The target is bacterial phenolic acid decarboxylase.

Target sequence: MLNTILGARLSWHFANGWVFEPAIVGPDIVDYTLKAGPHAGRHAIQHFYYQRVAPGVETTVWYEESGALVHITWYLETQTVHRFAALPAWLAEDMTVYKGDNQDPAFIEKIKKLISQRQDYPRHILNDEGYFKVI

Starting antibody Fv, numbered sequentially along each chain: VH: QITLKESGPTLVKPTQTLTLTCTVSGFSLTAYHVHWIRQPPGKALEWLGVIIARYAKMYNAAFMSRLTITKDNSKNQVVLTMNNMDPVDTATYYCARENVNENALDYWGQGTLVTVSS VL: DIQMTQSPSSLSASVGDRVTITCKASQDVQHPLAWYQQKPGKAPKLLIYDASNRYTGVPDRFSGSGYGTDFTFTISSLQPEDIATYFCQQMIMPPFTFGQGTKLEIK

Predicted complex (target, then binder):
Amino acid sequence: MLNTILGARLSWHFANGWVFEPAIVGPDIVDYTLKAGPHAGRHAIQHFYYQRVAPGVETTVWYEESGALVHITWYLETQTVHRFAALPAWLAEDMTVYKGDNQDPAFIEKIKKLISQRQDYPRHILNDEGYFKVI
Amino acid sequence: QITLKESGPTLVKPTQTLTLTCTVSGFSLTAYHVHWIRQPPGKALEWLGVIIARYAKMYNAAFMSRLTITKDNSKNQVVLTMNNMDPVDTATYYCARENVNENALDYWGQGTLVTVSS
Amino acid sequence: DIQMTQSPSSLSASVGDRVTITCKASQDVQHPLAWYQQKPGKAPKLLIYDASNRYTGVPDRFSGSGYGTDFTFTISSLQPEDIATYFCQQMIMPPFTFGQGTKLEIK
């Protein structure tokens, strides 16, 4: 039930050291900033597909501007998440190119160029867990 | 009644491996995170690591190379293993429960003093 | 790592006094900040969570405030049973570090 965290700011911590500050700002909208990781400083607004799969267990799934697929399973009672993400090969090879704001047209044009010039396959899979704090 | 209790050896020789067991009662390890903290005599509390309710683990980087935390939900046990003990590791070791709604350690074990000496 | 620095390191006060202890974070920890009381030979006890919320059963004389980097813990009217060492802990990100402690004694 993402309504319990609607409008709240969160701090997500993944075992690989990446730290995000997401907010669920609408019924299908996540707004996030990356605070730690190779592409720290990244900001994005993403529209997700939502499903409640059990009490306190909910999913959000979206494509990013790179074509990356991100699936987040939320375990609200323990404030944990499971991340399954499929990243384009070119993105996984150099995450620093992903620093930027998907609301910036110049950044979007950069990403479109990378998509047209770089190899997508094979996809790199992130399959890991994290936790979140409501801040 | 929520309880945590640390058990294991109280005397360990340098270079040996320490294994401590935290036995919990009154709550499920599938619903709460358990932390390990130590306190050298007369000194500050030092956070060692946490095992998340879903088995993920986060460690203090200062101990990461020699520290392992595991759990067995069915036995209500969380286990700390620390390799290559040194006299500076002499401390009282605590396990504590995190309540995610409070962002705090709301229940602590009584602690166990582990002395590392020849 | 986030360093938590408490002030003062020790404090002596009379019964009935207002006691204030501060905790300063080396970087923004927002509001996940806890205060614990530890009596000699005992485990810490949670008093305050999320900077300002009293834990269940904690007397009204204990309070906390702050956000970000600067936090204050107050005992409004010191009682004899409040002799202890007090610790803050940030809970925003691992390592979930503690302050070095403040030892409180009664004059």

All structures and outcomes here are computed predictions, and none has been tested by experiment.

## Step 1: heavy-chain N103Y

Heavy-chain Asn103, in CDR-H3, grazes target Lys133. Does N103Y loosen the binder's hold?

Result: Yes, the predicted hold is reduced, and the starting design remains the running best. The variant cannot be placed reliably, so contacts do not explain the loss.

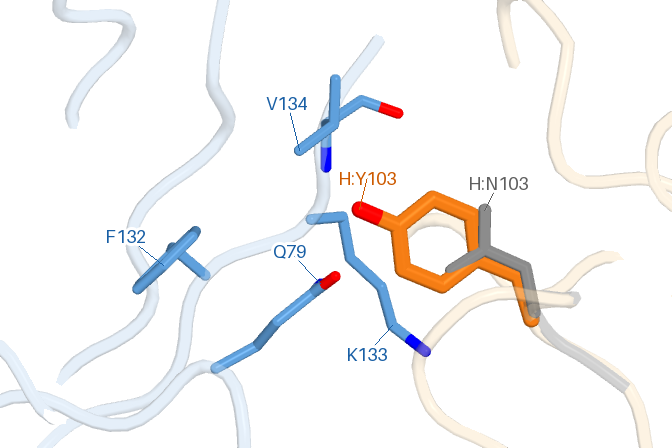
Heavy-chain N103Y laid onto the earlier pose, with the old side chain gray, the new one orange, and target Gln79, Phe132, Lys133 and Val134 blue. The close-ups each come from a single predicted structure, whose polar contacts are dashed; some don't hold up in repeat predictions, and the text doesn't count them.

## Step 2: light-chain Q30H

Light-chain Gln30, in CDR-L1, rests against target Ile135. What is the binding verdict on Q30H?

Result: Favorable, with stronger predicted binding, so the replacement is kept. Histidine also meets Ile135, perhaps offering it a flatter surface. Elsewhere, heavy-chain Tyr55 gains a backbone hydrogen bond to target Glu129.

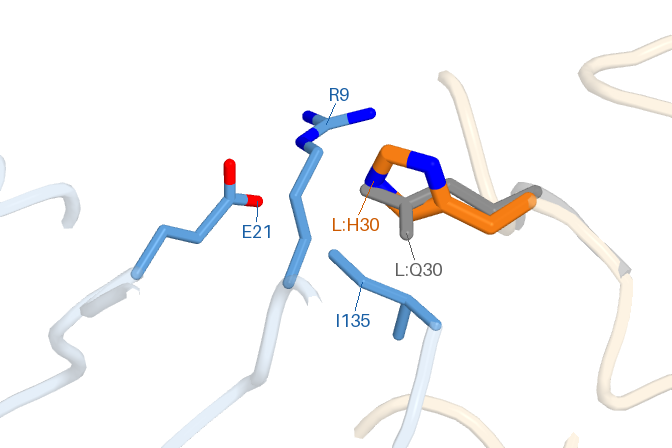
Light-chain Q30H with target Arg9, Glu21 and Ile135.

## Step 3: heavy-chain A31K

Heavy-chain Ala31, in CDR-H1, just reaches target Thr78. Does A31K reduce affinity?

Result: No, predicted affinity seems steady, and alanine stays. Lysine forms a salt bridge with target Glu77, but the cost of shedding water and ordering a flexible side chain may cancel the attraction.

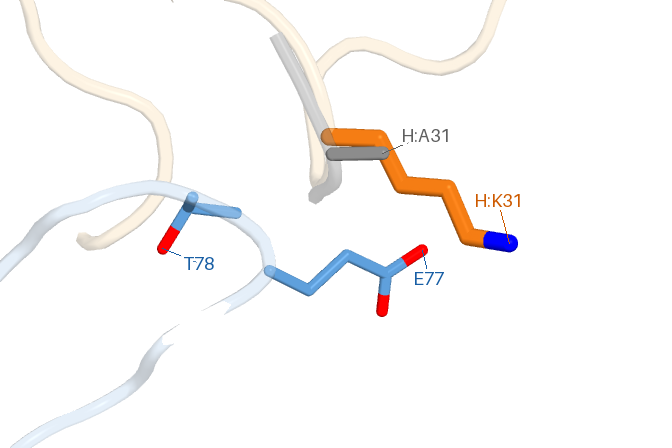
Heavy-chain A31K with target Glu77 and Thr78.

## Step 4: heavy-chain M58F

Heavy-chain Met58, in CDR-H2, lies against target His13 and Tyr131. If we introduce M58F, does binding go down?

Result: No, modelled binding goes up, making this the running best. Phenylalanine keeps both contacts and adds target Phe14 and Ala15. Its rigid ring probably covers this largely aromatic patch more fully.

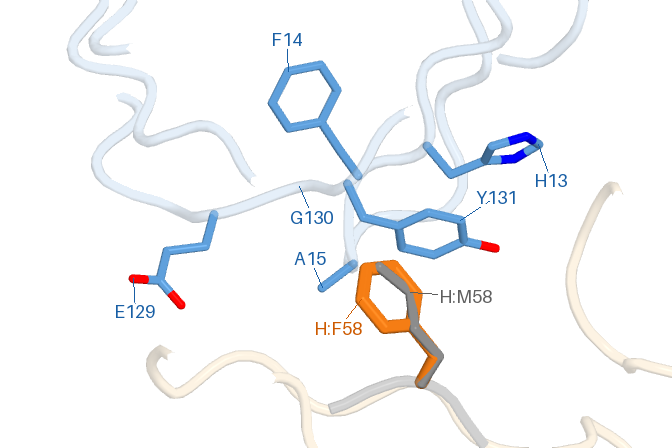
Heavy-chain M58F with target His13, Phe14, Ala15 and Tyr131.

## Step 5: heavy-chain E98Q

Heavy-chain Glu98, in CDR-H3, forms a salt bridge with target Lys133. Does E98Q weaken the hold on the target?

Result: Yes, the predicted hold is greatly reduced, so glutamate stays. Glutamine only brushes Lys133. Heavy-chain Tyr55 also stops packing against target Glu129, while light-chain Ile92 gains a backbone hydrogen bond to target Tyr131. Since glutamine is similar in size but neutral, the lost charge pairing is the likely cause.

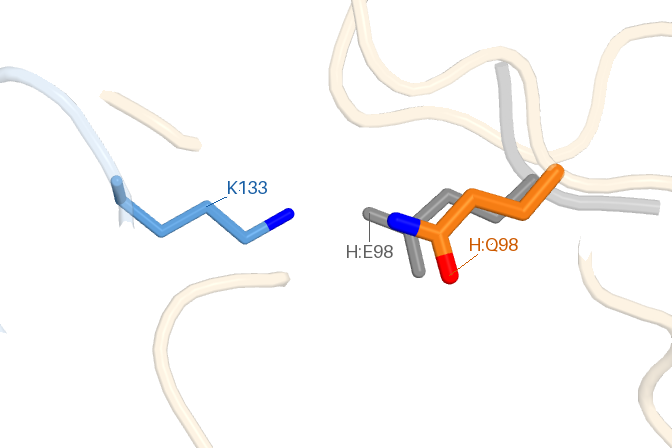
Heavy-chain E98Q with target Lys133.

## Step 6: heavy-chain R54I

Heavy-chain Arg54, in CDR-H2, leans on target Tyr75 and Glu129. What is the verdict on R54I?

Result: Unfavorable, with weaker computed binding, so arginine stays. Isoleucine touches both residues and adds target Thr80, but heavy-chain Tyr55 loses its packing and backbone hydrogen bond with Glu129. A long, positive side chain probably suits this acidic neighbor better than a branched, nonpolar one.

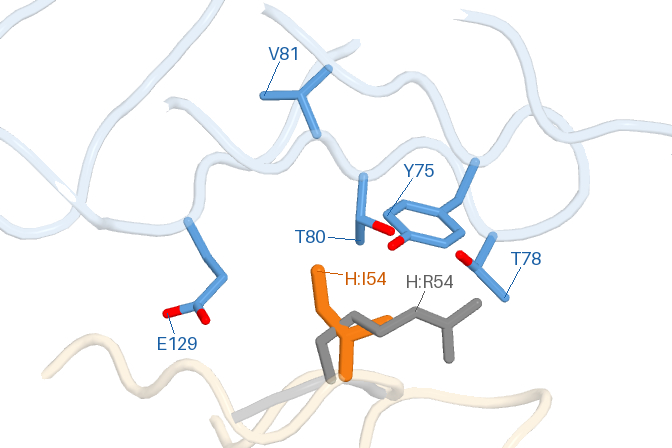
Heavy-chain R54I with target Tyr75, Thr80 and Glu129.

## Step 7: light-chain P32L

Light-chain Pro32, in CDR-L1, makes no consistent contact with the target. Does P32L lower affinity?

Result: No, predicted affinity seems to increase, and leucine joins the running best. It reaches target Lys133, plausibly nestling against the hydrocarbon part of that side chain.

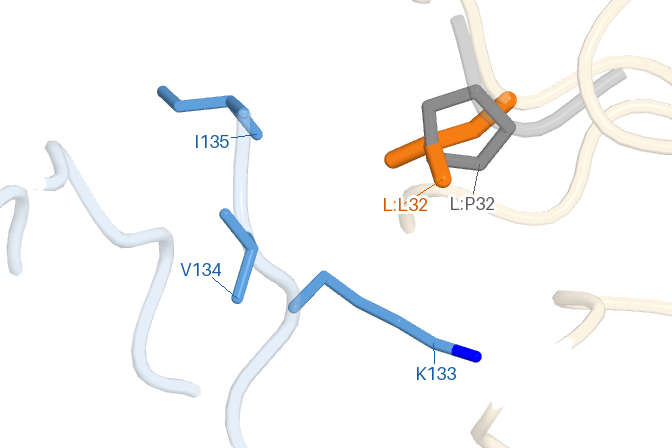
Light-chain P32L with target Lys133, Val134 and Ile135.

## Step 8: heavy-chain I52L

Heavy-chain Ile52, in CDR-H2, contacts target Thr80 in the running best. If we introduce I52L, does binding drop?

Result: No, predicted binding rises, and the replacement carries forward. Leucine sits against target Tyr131 instead, and the backbone of light-chain Ile92 gains a hydrogen bond to that tyrosine. With size unchanged, the shifted branch point probably improves the fit.

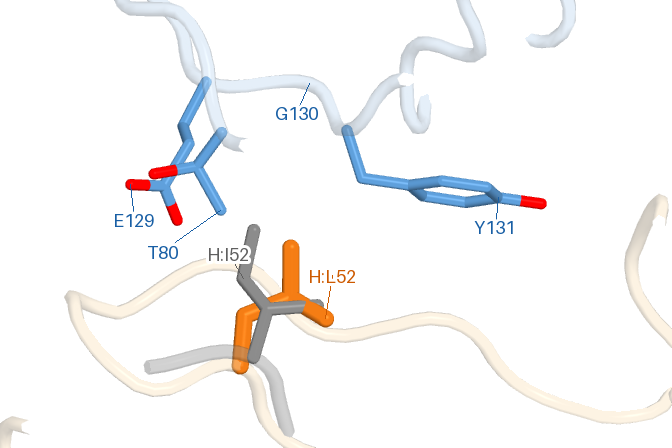
Heavy-chain I52L with target Thr80 and Tyr131.

## Step 9: heavy-chain A31K

In the updated running best, heavy-chain Ala31 still skims target Thr78. Does A31K reduce the hold in this setting?

Result: No, the modelled hold is essentially unaffected, and alanine stays. The salt bridge to target Glu77 forms again, suggesting that this pairing brings little net benefit.

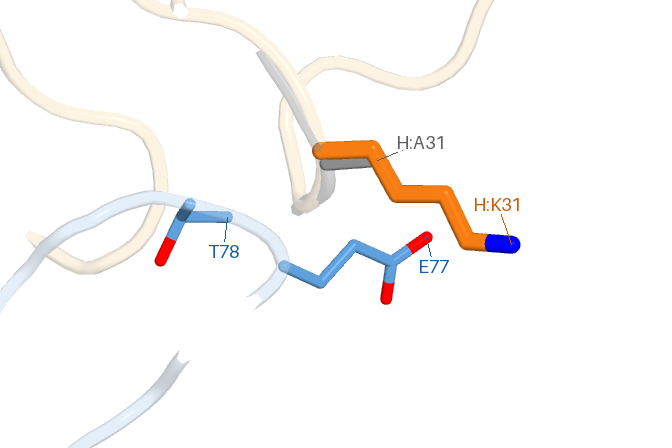
Heavy-chain A31K beside target Glu77 and Thr78.

## Step 10: heavy-chain Y55G

Heavy-chain Tyr55, in CDR-H2, hydrogen-bonds to target His82 and Glu129 and rests against the latter. What is the binding verdict on Y55G?

Result: Indifferent, with no real change predicted, so tyrosine stays. Glycine hardly meets Glu129, and heavy-chain Arg54 loses its packing and the salt bridge it now makes there. The contacts do not explain why these losses cost so little.

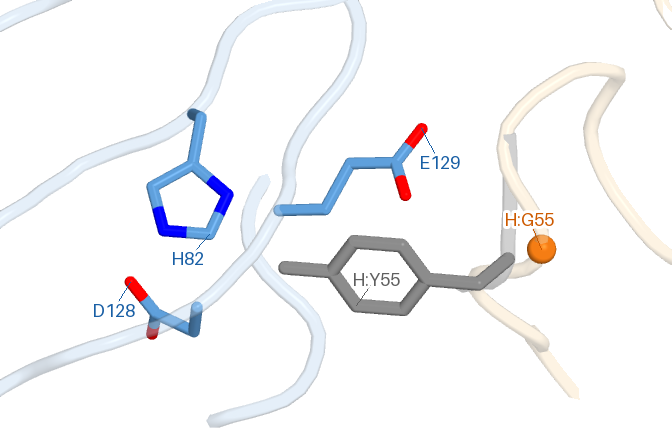
Heavy-chain Y55G with target His82, Asp128 and Glu129.

## Step 11: heavy-chain Y55T

Y55T puts a small, polar residue where heavy-chain Tyr55 meets target His82 and Glu129. Does it reduce affinity?

Result: No, computed affinity seems steady, and the running best stands. Threonine makes only glancing contact with Glu129. Together with the glycine variant, this suggests that the tyrosine side chain is dispensable.

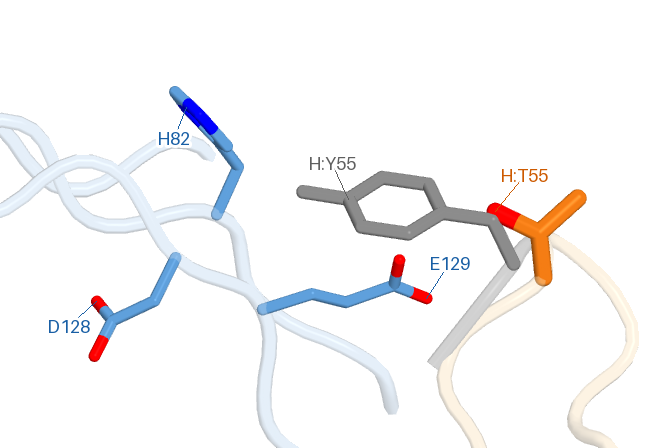
Heavy-chain Y55T with target His82, Asp128 and Glu129.

## Step 12: light-chain P94F

Light-chain Pro94, in CDR-L3, sits against target Tyr131. If we introduce P94F, does binding go down?

Result: No, predicted binding holds steady, and proline stays. Phenylalanine keeps the contact and adds a backbone hydrogen bond to Tyr131, while light-chain Met91 gains one to target Lys133. Heavy-chain losses may offset these gains: Leu52 leaves target Tyr131, Phe58 leaves target His13, and Asn103 loses a hydrogen bond to target Lys133.

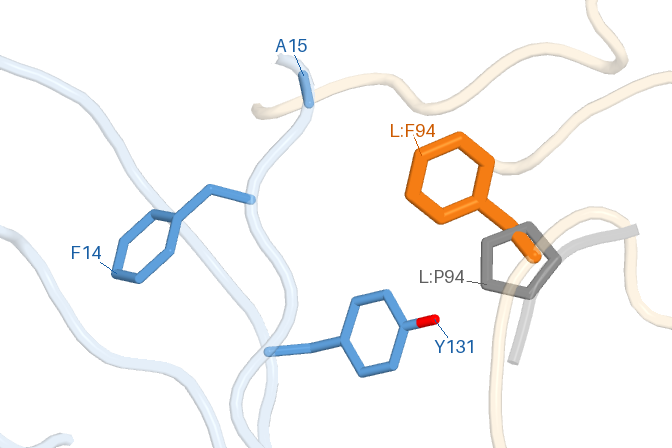
Light-chain P94F with target Phe14, Ala15 and Tyr131.

## Step 13: light-chain M91K

Light-chain Met91, in CDR-L3, has only marginal contact with target Lys133. Does M91K loosen the hold?

Result: No, the predicted hold is about the same, and methionine stays. The replacement puts a positive charge near Lys133, and heavy-chain Leu52 loses its packing with target Tyr131. The two lysines may be flexible enough to limit repulsion.

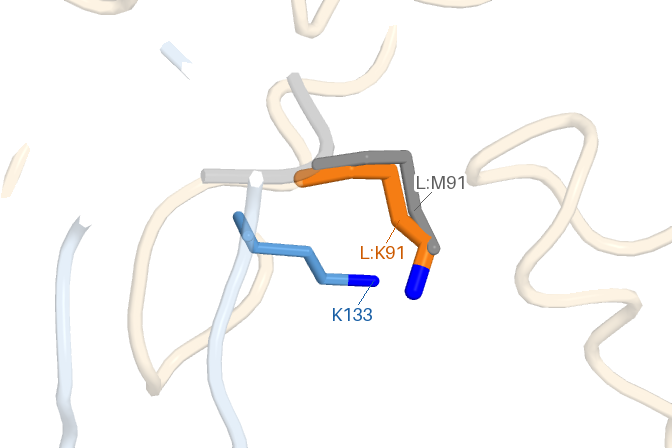
Light-chain M91K with target Lys133.

## Step 14: light-chain M93N

Light-chain Met93, in CDR-L3, lies against target His13. What is the verdict on M93N?

Result: Indifferent, with no real change in modelled binding, so methionine stays. Asparagine keeps the contact and adds a hydrogen bond to His13, which may simply replace one to water.

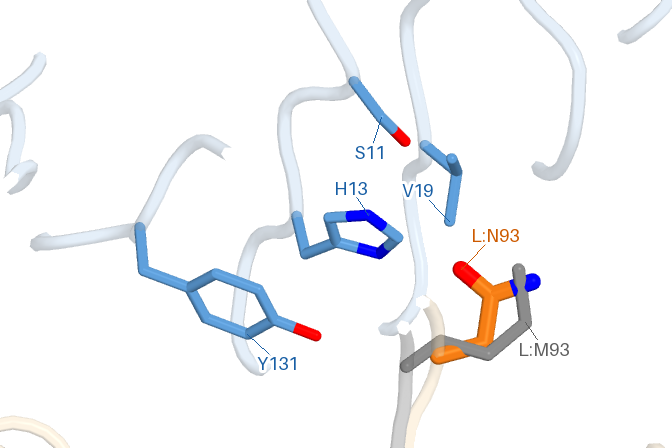
Light-chain M93N with target Ser11, His13, Val19 and Tyr131.

## What this target wants

The overall best design combines light-chain Q30H and P32L with heavy-chain I52L and M58F. It is predicted to bind far better than the start.

Final sequence: VH: QITLKESGPTLVKPTQTLTLTCTVSGFSLTAYHVHWIRQPPGKALEWLGVILARYAKFYNAAFMSRLTITKDNSKNQVVLTMNNMDPVDTATYYCARENVNENALDYWGQGTLVTVSS VL: DIQMTQSPSSLSASVGDRVTITCKASQDVHHLLAWYQQKPGKAPKLLIYDASNRYTGVPDRFSGSGYGTDFTFTISSLQPEDIATYFCQQMIMPPFTFGQGTKLEIK

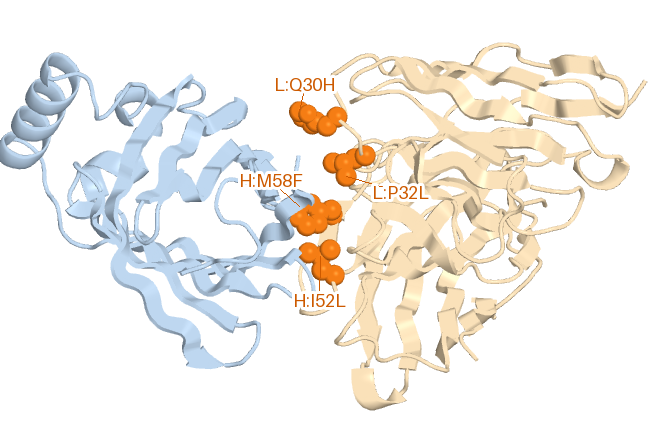
The final complex, with the target pale blue, the binder pale orange, and side chains that differ from the start as orange spheres.

The predictions favor an interface built along the target strand from Glu129 to Val134. Target Lys133 prefers a negative partner, heavy-chain Glu98, with nonpolar support from light-chain Leu32. Around target Tyr131 and His13, the favored residues are leucine at heavy-chain 52 and an aromatic ring at heavy-chain 58. Arginine at heavy-chain 54 suits target Tyr75 and Glu129, while histidine at light-chain 30 suits target Ile135.

The predictions argue most strongly against neutralizing heavy-chain Glu98, and also against isoleucine at heavy-chain 54 or tyrosine at heavy-chain 103. The replacements tried at heavy-chain 31 and 55 and light-chain 91, 93 and 94 make little difference, so an extra salt bridge or hydrogen bond need not improve predicted binding.